Substitutions in an antibody Fv directed at a YqcC-like protein

The antibody covered a surface of helices and loops on a YqcC-like domain-containing protein from Erwiniaceae, where aromatic and aliphatic side chains lay among acidic ones. All structures and binding outcomes described here were computed, not measured.

Target sequence: MSREQQIQERLLAIESLLKQAGLWQSVAPNSEAFTSTEPFCLDTMTPLQWLQWVFLPRMQALLDAAAPLPVALAIGPYYEVWLEGEIPERAALLHRLNAFDQLFESPN

Starting Fv: VH: QVQLVQSGAEVKKPGASVKVSCKAFGYTFTDHSIHWVRQAPGQGLEWVGWIIPKNGLTKYAQKFQGRVTMTRDTSISTAYMELSRLRSDDTAVYYCARLYYYFYILYLDVWGQGTMVTVSS VL: DIQMTQSPSSVSASVGDRVTIACRASQDLGIALNWYQQRPGKAPQLLIYAASTLQSGVPSRFSGSGSGTDFTLTINSLQPEDFATYYCQQQSPLHSTFGGGTKLEIK

Structure prediction before any mutation:
Amino acid sequence: MSREQQIQERLLAIESLLKQAGLWQSVAPNSEAFTSTEPFCLDTMTPLQWLQWVFLPRMQALLDAAAPLPVALAIGPYYEVWLEGEIPERAALLHRLNAFDQLFESPN
Amino acid sequence: QVQLVQSGAEVKKPGASVKVSCKAFGYTFTDHSIHWVRQAPGQGLEWVGWIIPKNGLTKYAQKFQGRVTMTRDTSISTAYMELSRLRSDDTAVYYCARLYYYFYILYLDVWGQGTMVTVSS
Amino acid sequence: DIQMTQSPSSVSASVGDRVTIACRASQDLGIALNWYQQRPGKAPQLLIYAASTLQSGVPSRFSGSGSGTDFTLTINSLQPEDFATYYCQQQSPLHSTFGGGTKLEIK
């Protein structure tokens, strides 16, 4: 299975979990929220908003365009800190986010 | 050249306050958060908090909640850290640093020269 | 809160030696781990980010490795300018935590 296919599968796994858990939102953040220059839009979006409305679409757009993929990426640590004790799906979500990050780790 | 230049050394008595400045050069000040890190003599680095210059939003380490206030003046590209109710164990060099990032990996790429704050009776 | 433990706290070595410095995190960081060098009397400087990516201008004798909770900084063939204190650091949007530091001294 190609790296691009693995990325596609893990993006779908994240989306499916969010939908199944009732965390997938039907209403996008205000357009102002997308103008943030902060990483993760941390000043204008919740971590779940950023995941659904910025990260997943951006990664999908890179795959769809066959564009260069990031050399390195790590999003799991943000959610580990944010999700401490907050939702029953915490472990499942972190597992999927960490699995996604693993596709962007360099071998030793 | 990207550079952060801090105000000069301060000597304070216990119970006083100190305000350290950090002026940014060579980049758009409002595009990057400023972090403050301190180092007591002979000790390691300790994170104090951050400020987002664009909107003034702040986050402080729990240890400093209630004693630290971070502000900025975007017209002169300057960030400030004020620490109140000083104690002798607040004696440290205080650094400002710029947050930079690449594909959601975050790091402090440029540091100020440091400001020594001495708290003694 | 995330805790970062560095070992050793100090090491003595000679020019030309290979030195390794370990950093352990209390939580899974993936590769979101940075290394800083602080020469005596100077501010820290970024050395490595994303566990293994060298900052521009950093000599290739420096390398970083690891992921998850265990990370290593390696210096091959030490030079006189490498005698400094090294800090690992996790940086998230919400928090920053440094290790206790490892002082590298000339033997």
């Amino acid at each position: 299975m190609s790296r691009e296919q693995q990325i596609q599968e893990r993006l779908l796994a994240i989306e499916s979990l969010l939908k199944q858990a009732g965390l997938w939102q039907s209403v996008a953040p205000n357009s102002e929220a997308f103008t943030s220059t902060e990483p993760f839009c941390l000043d204008t979006m919740t971590p779940l908003q950023w995941l659904q409305w910025v990260f997943l679409p951006r990664m999908q757009a890179l795959l769809d365009a066959a564009a260069p993929l990031p050399v390195a990426l790590a999003i799991g640590p943000y959610y580990e800190v944010w999700l401490e004790g907050e939702i029953p799906e915490r472990a499942a979500l972190l597992h999927r986010l960490n699995a996604f990050d693993q596709l962007f780790e360099s071998p030793n | 050249q990207v550079q952060l230049v801090q105000s000069g050394a301060e000597v304070k008595k216990p119970g006083a306050s100190v305000k350290v400045s950090c002026k940014a050069f060579g980049y758009t000040f409002t595009d990057h958060s400023i972090h403050w890190v301190r180092q007591a003599p002979g000790q390691g680095l300790e994170w104090v908090g951050w400020i987002i210059p664009k909107n003034g939003l702040t986050k402080y380490a729990q240890k400093f909640q209630g004693r630290v206030t971070m502000t900025r003046d975007t017209s002169i590209s300057t960030a400030y850290m004020e620490l109140s109710r000083l104690r002798s164990d607040d004696t440290a060099v205080y650094y400002c640093a710029r947050l930079y990032y690449y594909f959601y990996i975050l790091y402090l790429d440029v540091w100020g020269q440091g400001t020594m704050v001495t708290v003694s009776s | 809160d995330i805790q970062m433990t560095q070992s050793p706290s100090s090491v003595s070595a000679s020019v030309g030696d290979r030195v390794t410095i370990a950093c352990r995190a209390s939580q899974d960081l993936g590769i979101a781990l940075n290394w800083y060098q602080q020469r005596p009397g100077k501010a820290p400087q970024l050395l490595i980010y994303a566990a293994s990516t060298l900052q521009s201008g950093v000599p290739s004798r420096f390398s970083g490795s690891g992921s998850g909770t265990d990370f290593t900084l390696t210096i091959n063939s030490l030079q006189p300018e490498d005698f400094a204190t090294y800090y690992c650091q996790q940086q998230s949007p919400l928090h920053s935590t440094f290790g206790g530091g490892t002082k590298l001294e000339i033997k």

Numbering is sequential along each chain, and antibody residues are marked heavy or light. Initially, CDR-H2 met the target loop from Thr37 to Asp43, CDR-H3 reached target Phe40, Trp50, Phe55 and Leu73, and the light chain lay against target Tyr78, Glu80 and Glu105. Each variant was built on, and compared with, the best design so far, termed the incumbent.

With heavy Ile105 to Tyr in CDR-H3, predicted affinity fell sharply. Isoleucine had rested against target Leu73 and Ala74, whereas the variant could not be placed reliably. The aromatic ring may have been too bulky for this site.

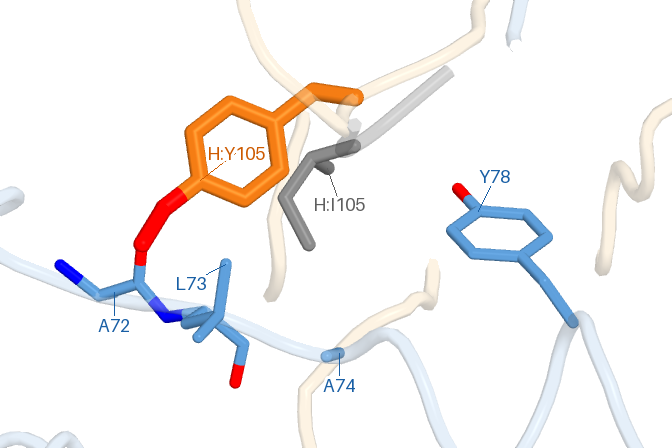
Heavy Ile105 to Tyr, with the old side chain gray, the new one orange, and target Ala72, Leu73, Ala74 and Tyr78 blue. Only one of the repeated predictions is pictured each time, with dashes for its possible hydrogen bonds; the description keeps to bonds found in a majority of the models.

After heavy Asp31 to Tyr and heavy Ile105 to Gly, the modelled antibody held the target far more loosely than the incumbent did. The CDR-H1 aspartate had only grazed target Thr37 and Glu38, while glycine removed the side chain that met target Leu73 and Ala74. No dependable binding geometry emerged, and neither substitution could be blamed separately.

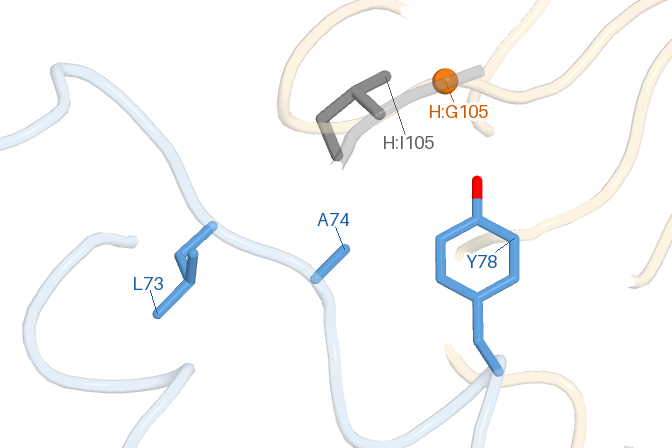
Heavy Ile105 to Gly beside target Leu73, Ala74 and Tyr78.

Light Ala32 to Met greatly weakened predicted binding. This CDR-L1 alanine had lain just within reach of target Ala74 and Pro77. There was perhaps no room for a longer side chain, although the variant's placement was too uncertain to tell.

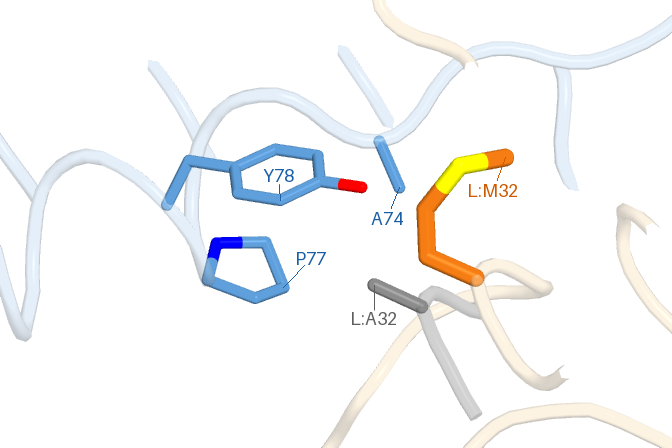
Light Ala32 to Met near target Ala74, Pro77 and Tyr78.

Heavy Leu57 to Asn in CDR-H2 was expected to lower affinity. Leucine had leaned on target Asp43, but the polar asparagine found no lasting partner. New contacts elsewhere, with target Ala72 and Pro77, apparently did not compensate.

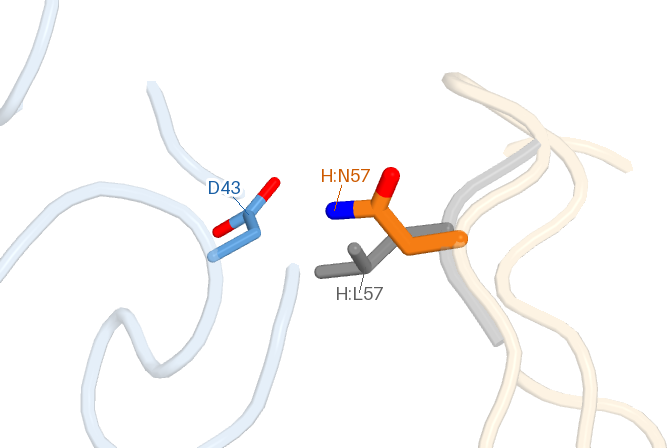
Heavy Leu57 to Asn beside target Asp43.

With heavy Ile52 to Arg, also in CDR-H2, computed affinity dropped steeply. Isoleucine had fitted against target Glu38 and Leu42, and the variant had no well-defined bound arrangement. Although a positive charge might seem suited to this acidic loop, a compact nonpolar fit probably mattered more.

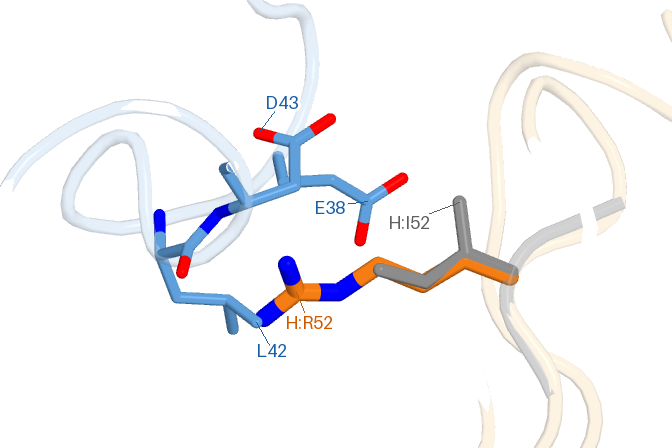
Heavy Ile52 to Arg, overlaid on the incumbent's pose, with target Glu38, Leu42 and Asp43.

After light His95 to Phe in CDR-L3, the antibody was predicted to grip more tightly than the incumbent. Histidine had merely brushed target Val81, whereas phenylalanine packed against it, plausibly because a nonpolar ring better matched valine. Heavy Tyr102 also gained packing with target Val71. The substitution was carried forward.

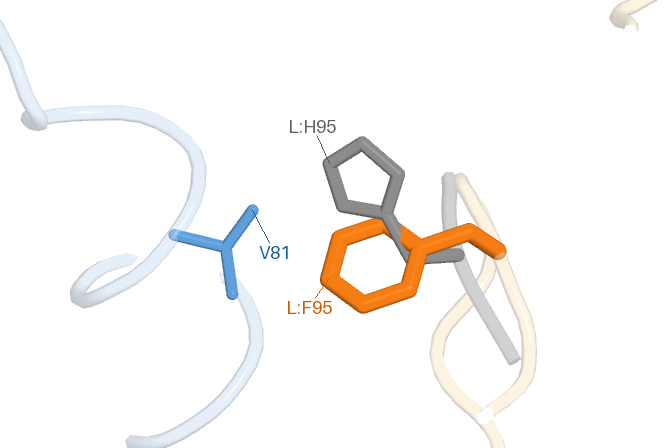
Light His95 to Phe beside target Val81.

Light Ile31 to Val in CDR-L1 strengthened modelled binding and was retained. Valine, one carbon smaller, stayed against target Glu105 but gave up target Ala72. These contacts did not explain the gain.

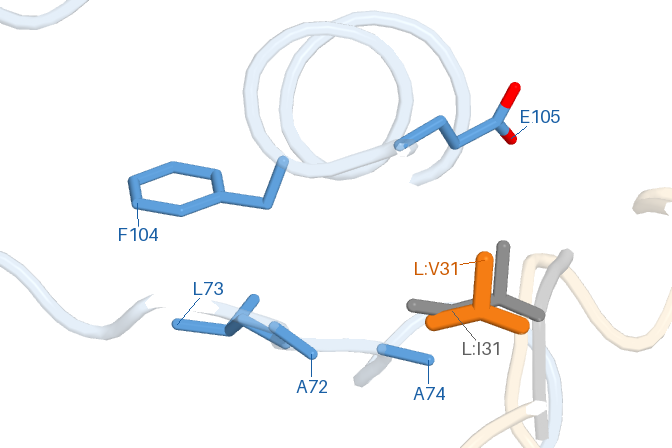
Light Ile31 to Val near target Ala72, Phe104 and Glu105.

Heavy His32 to Lys together with heavy Tyr104 to Ile was expected to lower affinity severely. In CDR-H1, lysine skimmed target Glu38 as histidine had. In CDR-H3, tyrosine had nestled among target Phe40, Trp50, Phe55, Leu73 and Ile75 and hydrogen-bonded to Arg58. Of these, isoleucine kept only Phe40 and Leu73, adding a backbone hydrogen bond to target Tyr78. An underfilled pocket was a plausible cause, though the substitutions were not separated.

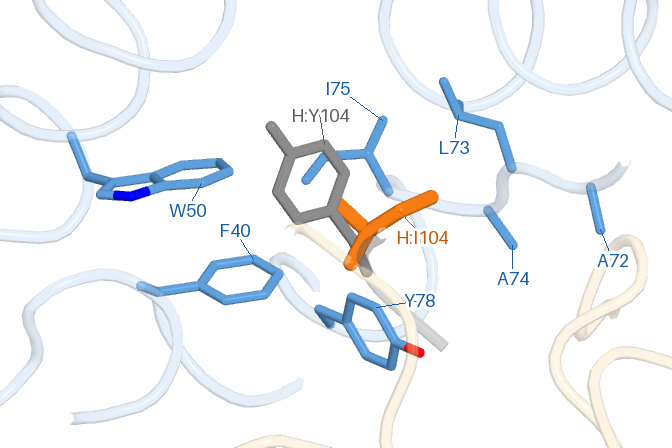
Heavy Tyr104 to Ile among target Phe40, Trp50, Leu73 and Tyr78.

With heavy Tyr104 to Leu alone, predicted affinity fell sharply. Leucine preserved much of the packing but lost target Ile75 and the bond to target Arg58, while neighbouring heavy Tyr102 and Ile105 released target Val71 and Leu73, respectively. Hydrophobicity alone seemed insufficient without tyrosine's reach and hydrogen bonding.

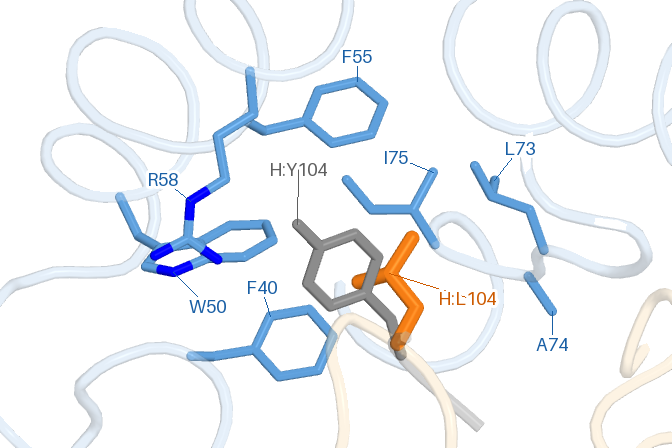
Heavy Tyr104 to Leu among target Phe40, Trp50, Phe55, Arg58 and Ile75.

After heavy Tyr102 to Asp, the modelled antibody held on about as tightly as the incumbent, which was kept. Tyrosine had lain on target Val71 and Ala72 and hydrogen-bonded to the Val71 backbone, whereas aspartate made no persistent contact. New packing of heavy Tyr101 on target Glu38 and heavy Ile105 on target Ala72 may have offset the loss.

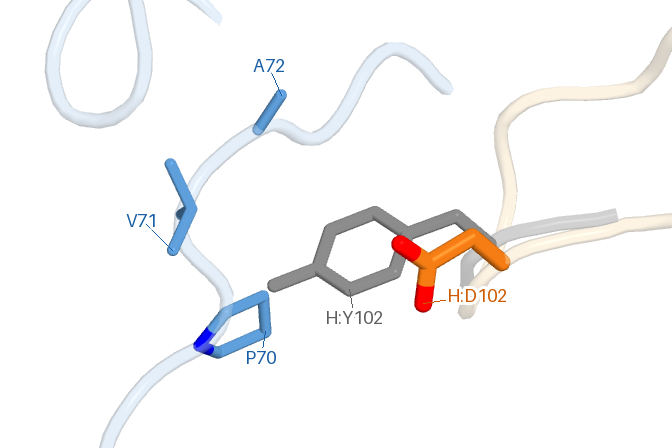
Heavy Tyr102 to Asp beside target Pro70, Val71 and Ala72.

Heavy Ile105 to His weakened computed binding. Histidine kept target Leu73, traded Ala74 for Ala72, and hydrogen-bonded to the latter's backbone. However, heavy Tyr104 lost its bond to target Arg58 and heavy Tyr102 left target Val71, suggesting that the ring shifted CDR-H3.

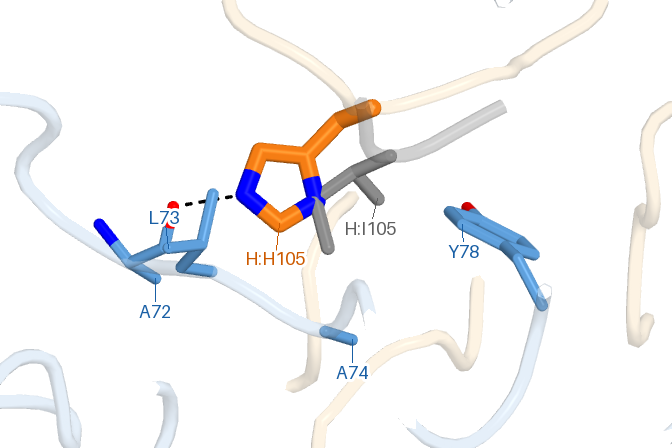
Heavy Ile105 to His beside target Ala72, Leu73 and Ala74.

Heavy Ser33 to Val in CDR-H1 was expected to reduce affinity. Both residues made only glancing contact with target Glu38, so the effect was probably indirect. Losses elsewhere included the packing of heavy Leu99 on target Pro39 and the hydrogen bond from light Ser67 to target Glu105.

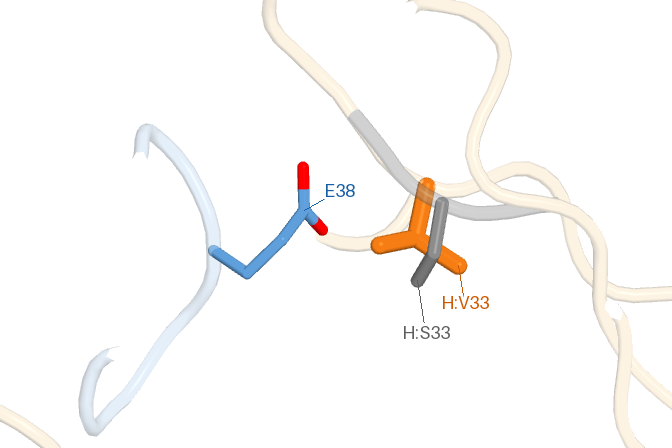
Heavy Ser33 to Val near target Glu38.

With heavy Tyr100 to Asp and light Ser92 to Asn, predicted affinity rose, and both were carried forward. Neither original residue had engaged the target consistently, nor did the new CDR-H3 aspartate, while the CDR-L3 asparagine just reached target Val81. Light Asp1 lost a backbone hydrogen bond to target Glu84. The contacts left the gain unexplained, and it could be credited only to the pair.

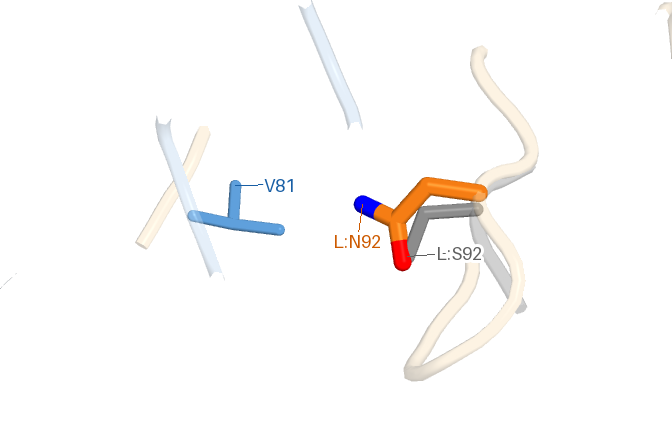
Light Ser92 to Asn near target Val81.

After heavy Ile52 to His, the antibody was predicted to hold on more loosely than the incumbent. Histidine hydrogen-bonded to target Thr37 and Glu38 but left Leu42, and heavy Lys54 and Tyr101 lost their own bonds to target Thr37. The new polar contacts appeared to come at the expense of existing ones.

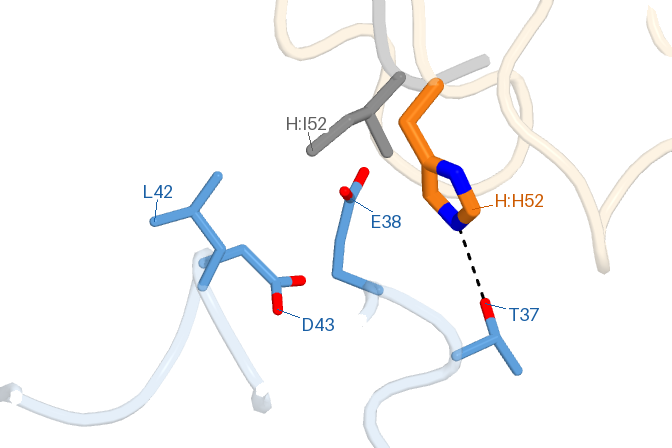
Heavy Ile52 to His among target Thr37, Glu38, Leu42 and Asp43.

Light Asn92 to Leu left modelled binding essentially unchanged and was not adopted. Leucine settled against target Pro77 and Val81, but heavy Ile52 parted from target Leu42 and light Leu94 from target Tyr78. Gains and losses may have cancelled.

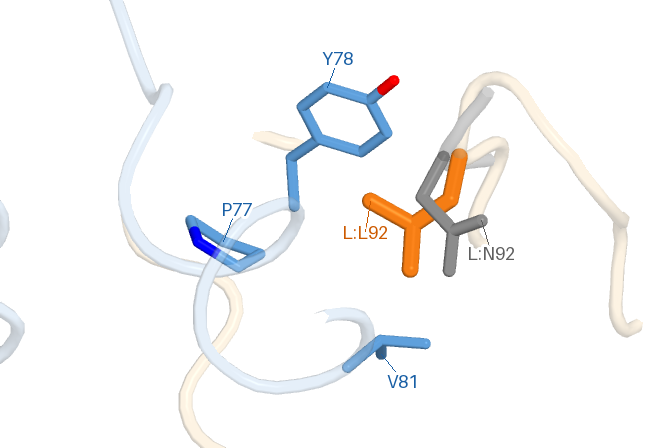
Light Asn92 to Leu beside target Pro77, Tyr78 and Val81.

Heavy Ile105 to Thr was expected to leave affinity roughly intact, and the incumbent stood. Threonine maintained contact with target Leu73, though not Ala74. Like isoleucine, it branches at the beta carbon, which may explain why it was tolerated where rings were not.

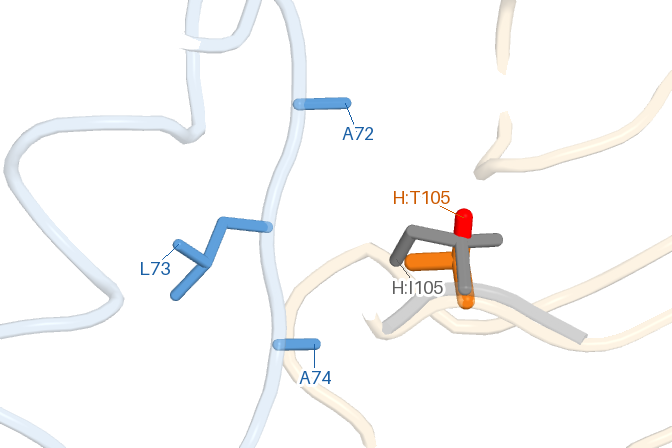
Heavy Ile105 to Thr beside target Ala72, Leu73 and Ala74.

With light Ser52 to His in CDR-L2, computed affinity stayed about where it was, and serine was kept. Serine had lacked a stable partner, whereas histidine reached target Pro107. Contact so near the end of the target chain apparently added little.

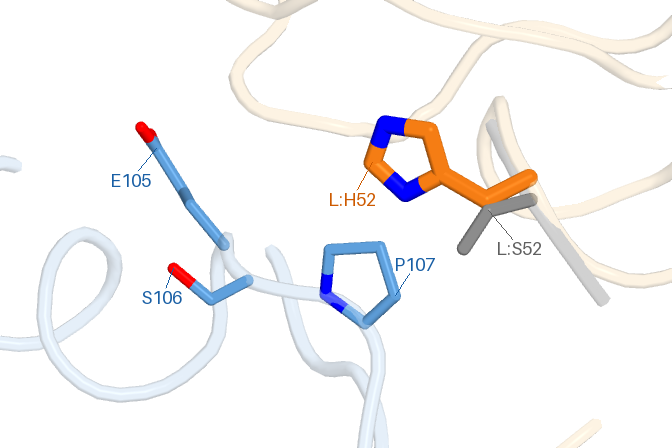
Light Ser52 to His near target Glu105, Ser106 and Pro107.

The best design overall combined light His95 to Phe, light Ile31 to Val, light Ser92 to Asn and heavy Tyr100 to Asp. It was predicted to bind far better than the starting Fv, with a confidently modelled interface.

Final Fv: VH: QVQLVQSGAEVKKPGASVKVSCKAFGYTFTDHSIHWVRQAPGQGLEWVGWIIPKNGLTKYAQKFQGRVTMTRDTSISTAYMELSRLRSDDTAVYYCARLDYYFYILYLDVWGQGTMVTVSS VL: DIQMTQSPSSVSASVGDRVTIACRASQDLGVALNWYQQRPGKAPQLLIYAASTLQSGVPSRFSGSGSGTDFTLTINSLQPEDFATYYCQQQNPLFSTFGGGTKLEIK

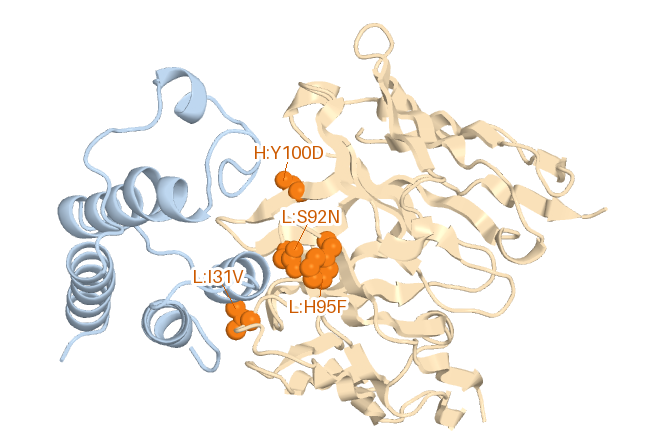
The final complex, with the target pale blue, the antibody pale orange and side chains differing from the start as orange spheres.

The predictions favored an interface centred on heavy Tyr104, filling the target's hydrophobic pocket and bonding to its Arg58. They preferred a compact, branched residue at heavy 105 and aliphatic residues at heavy 52 and 57, against the target's Thr37 to Asp43 loop. In the light chain they favored Phe95 against target Val81 and Val31 against target Glu105, while light Asn92 was supported as a pair with heavy Asp100. Heavy 102, light 52 and light 92 tolerated the single replacements tried. The predicted liabilities were aliphatic replacements for heavy Tyr104, rings at heavy 105, arginine or histidine at heavy 52, asparagine at heavy 57, and added bulk at light 32 or heavy 33.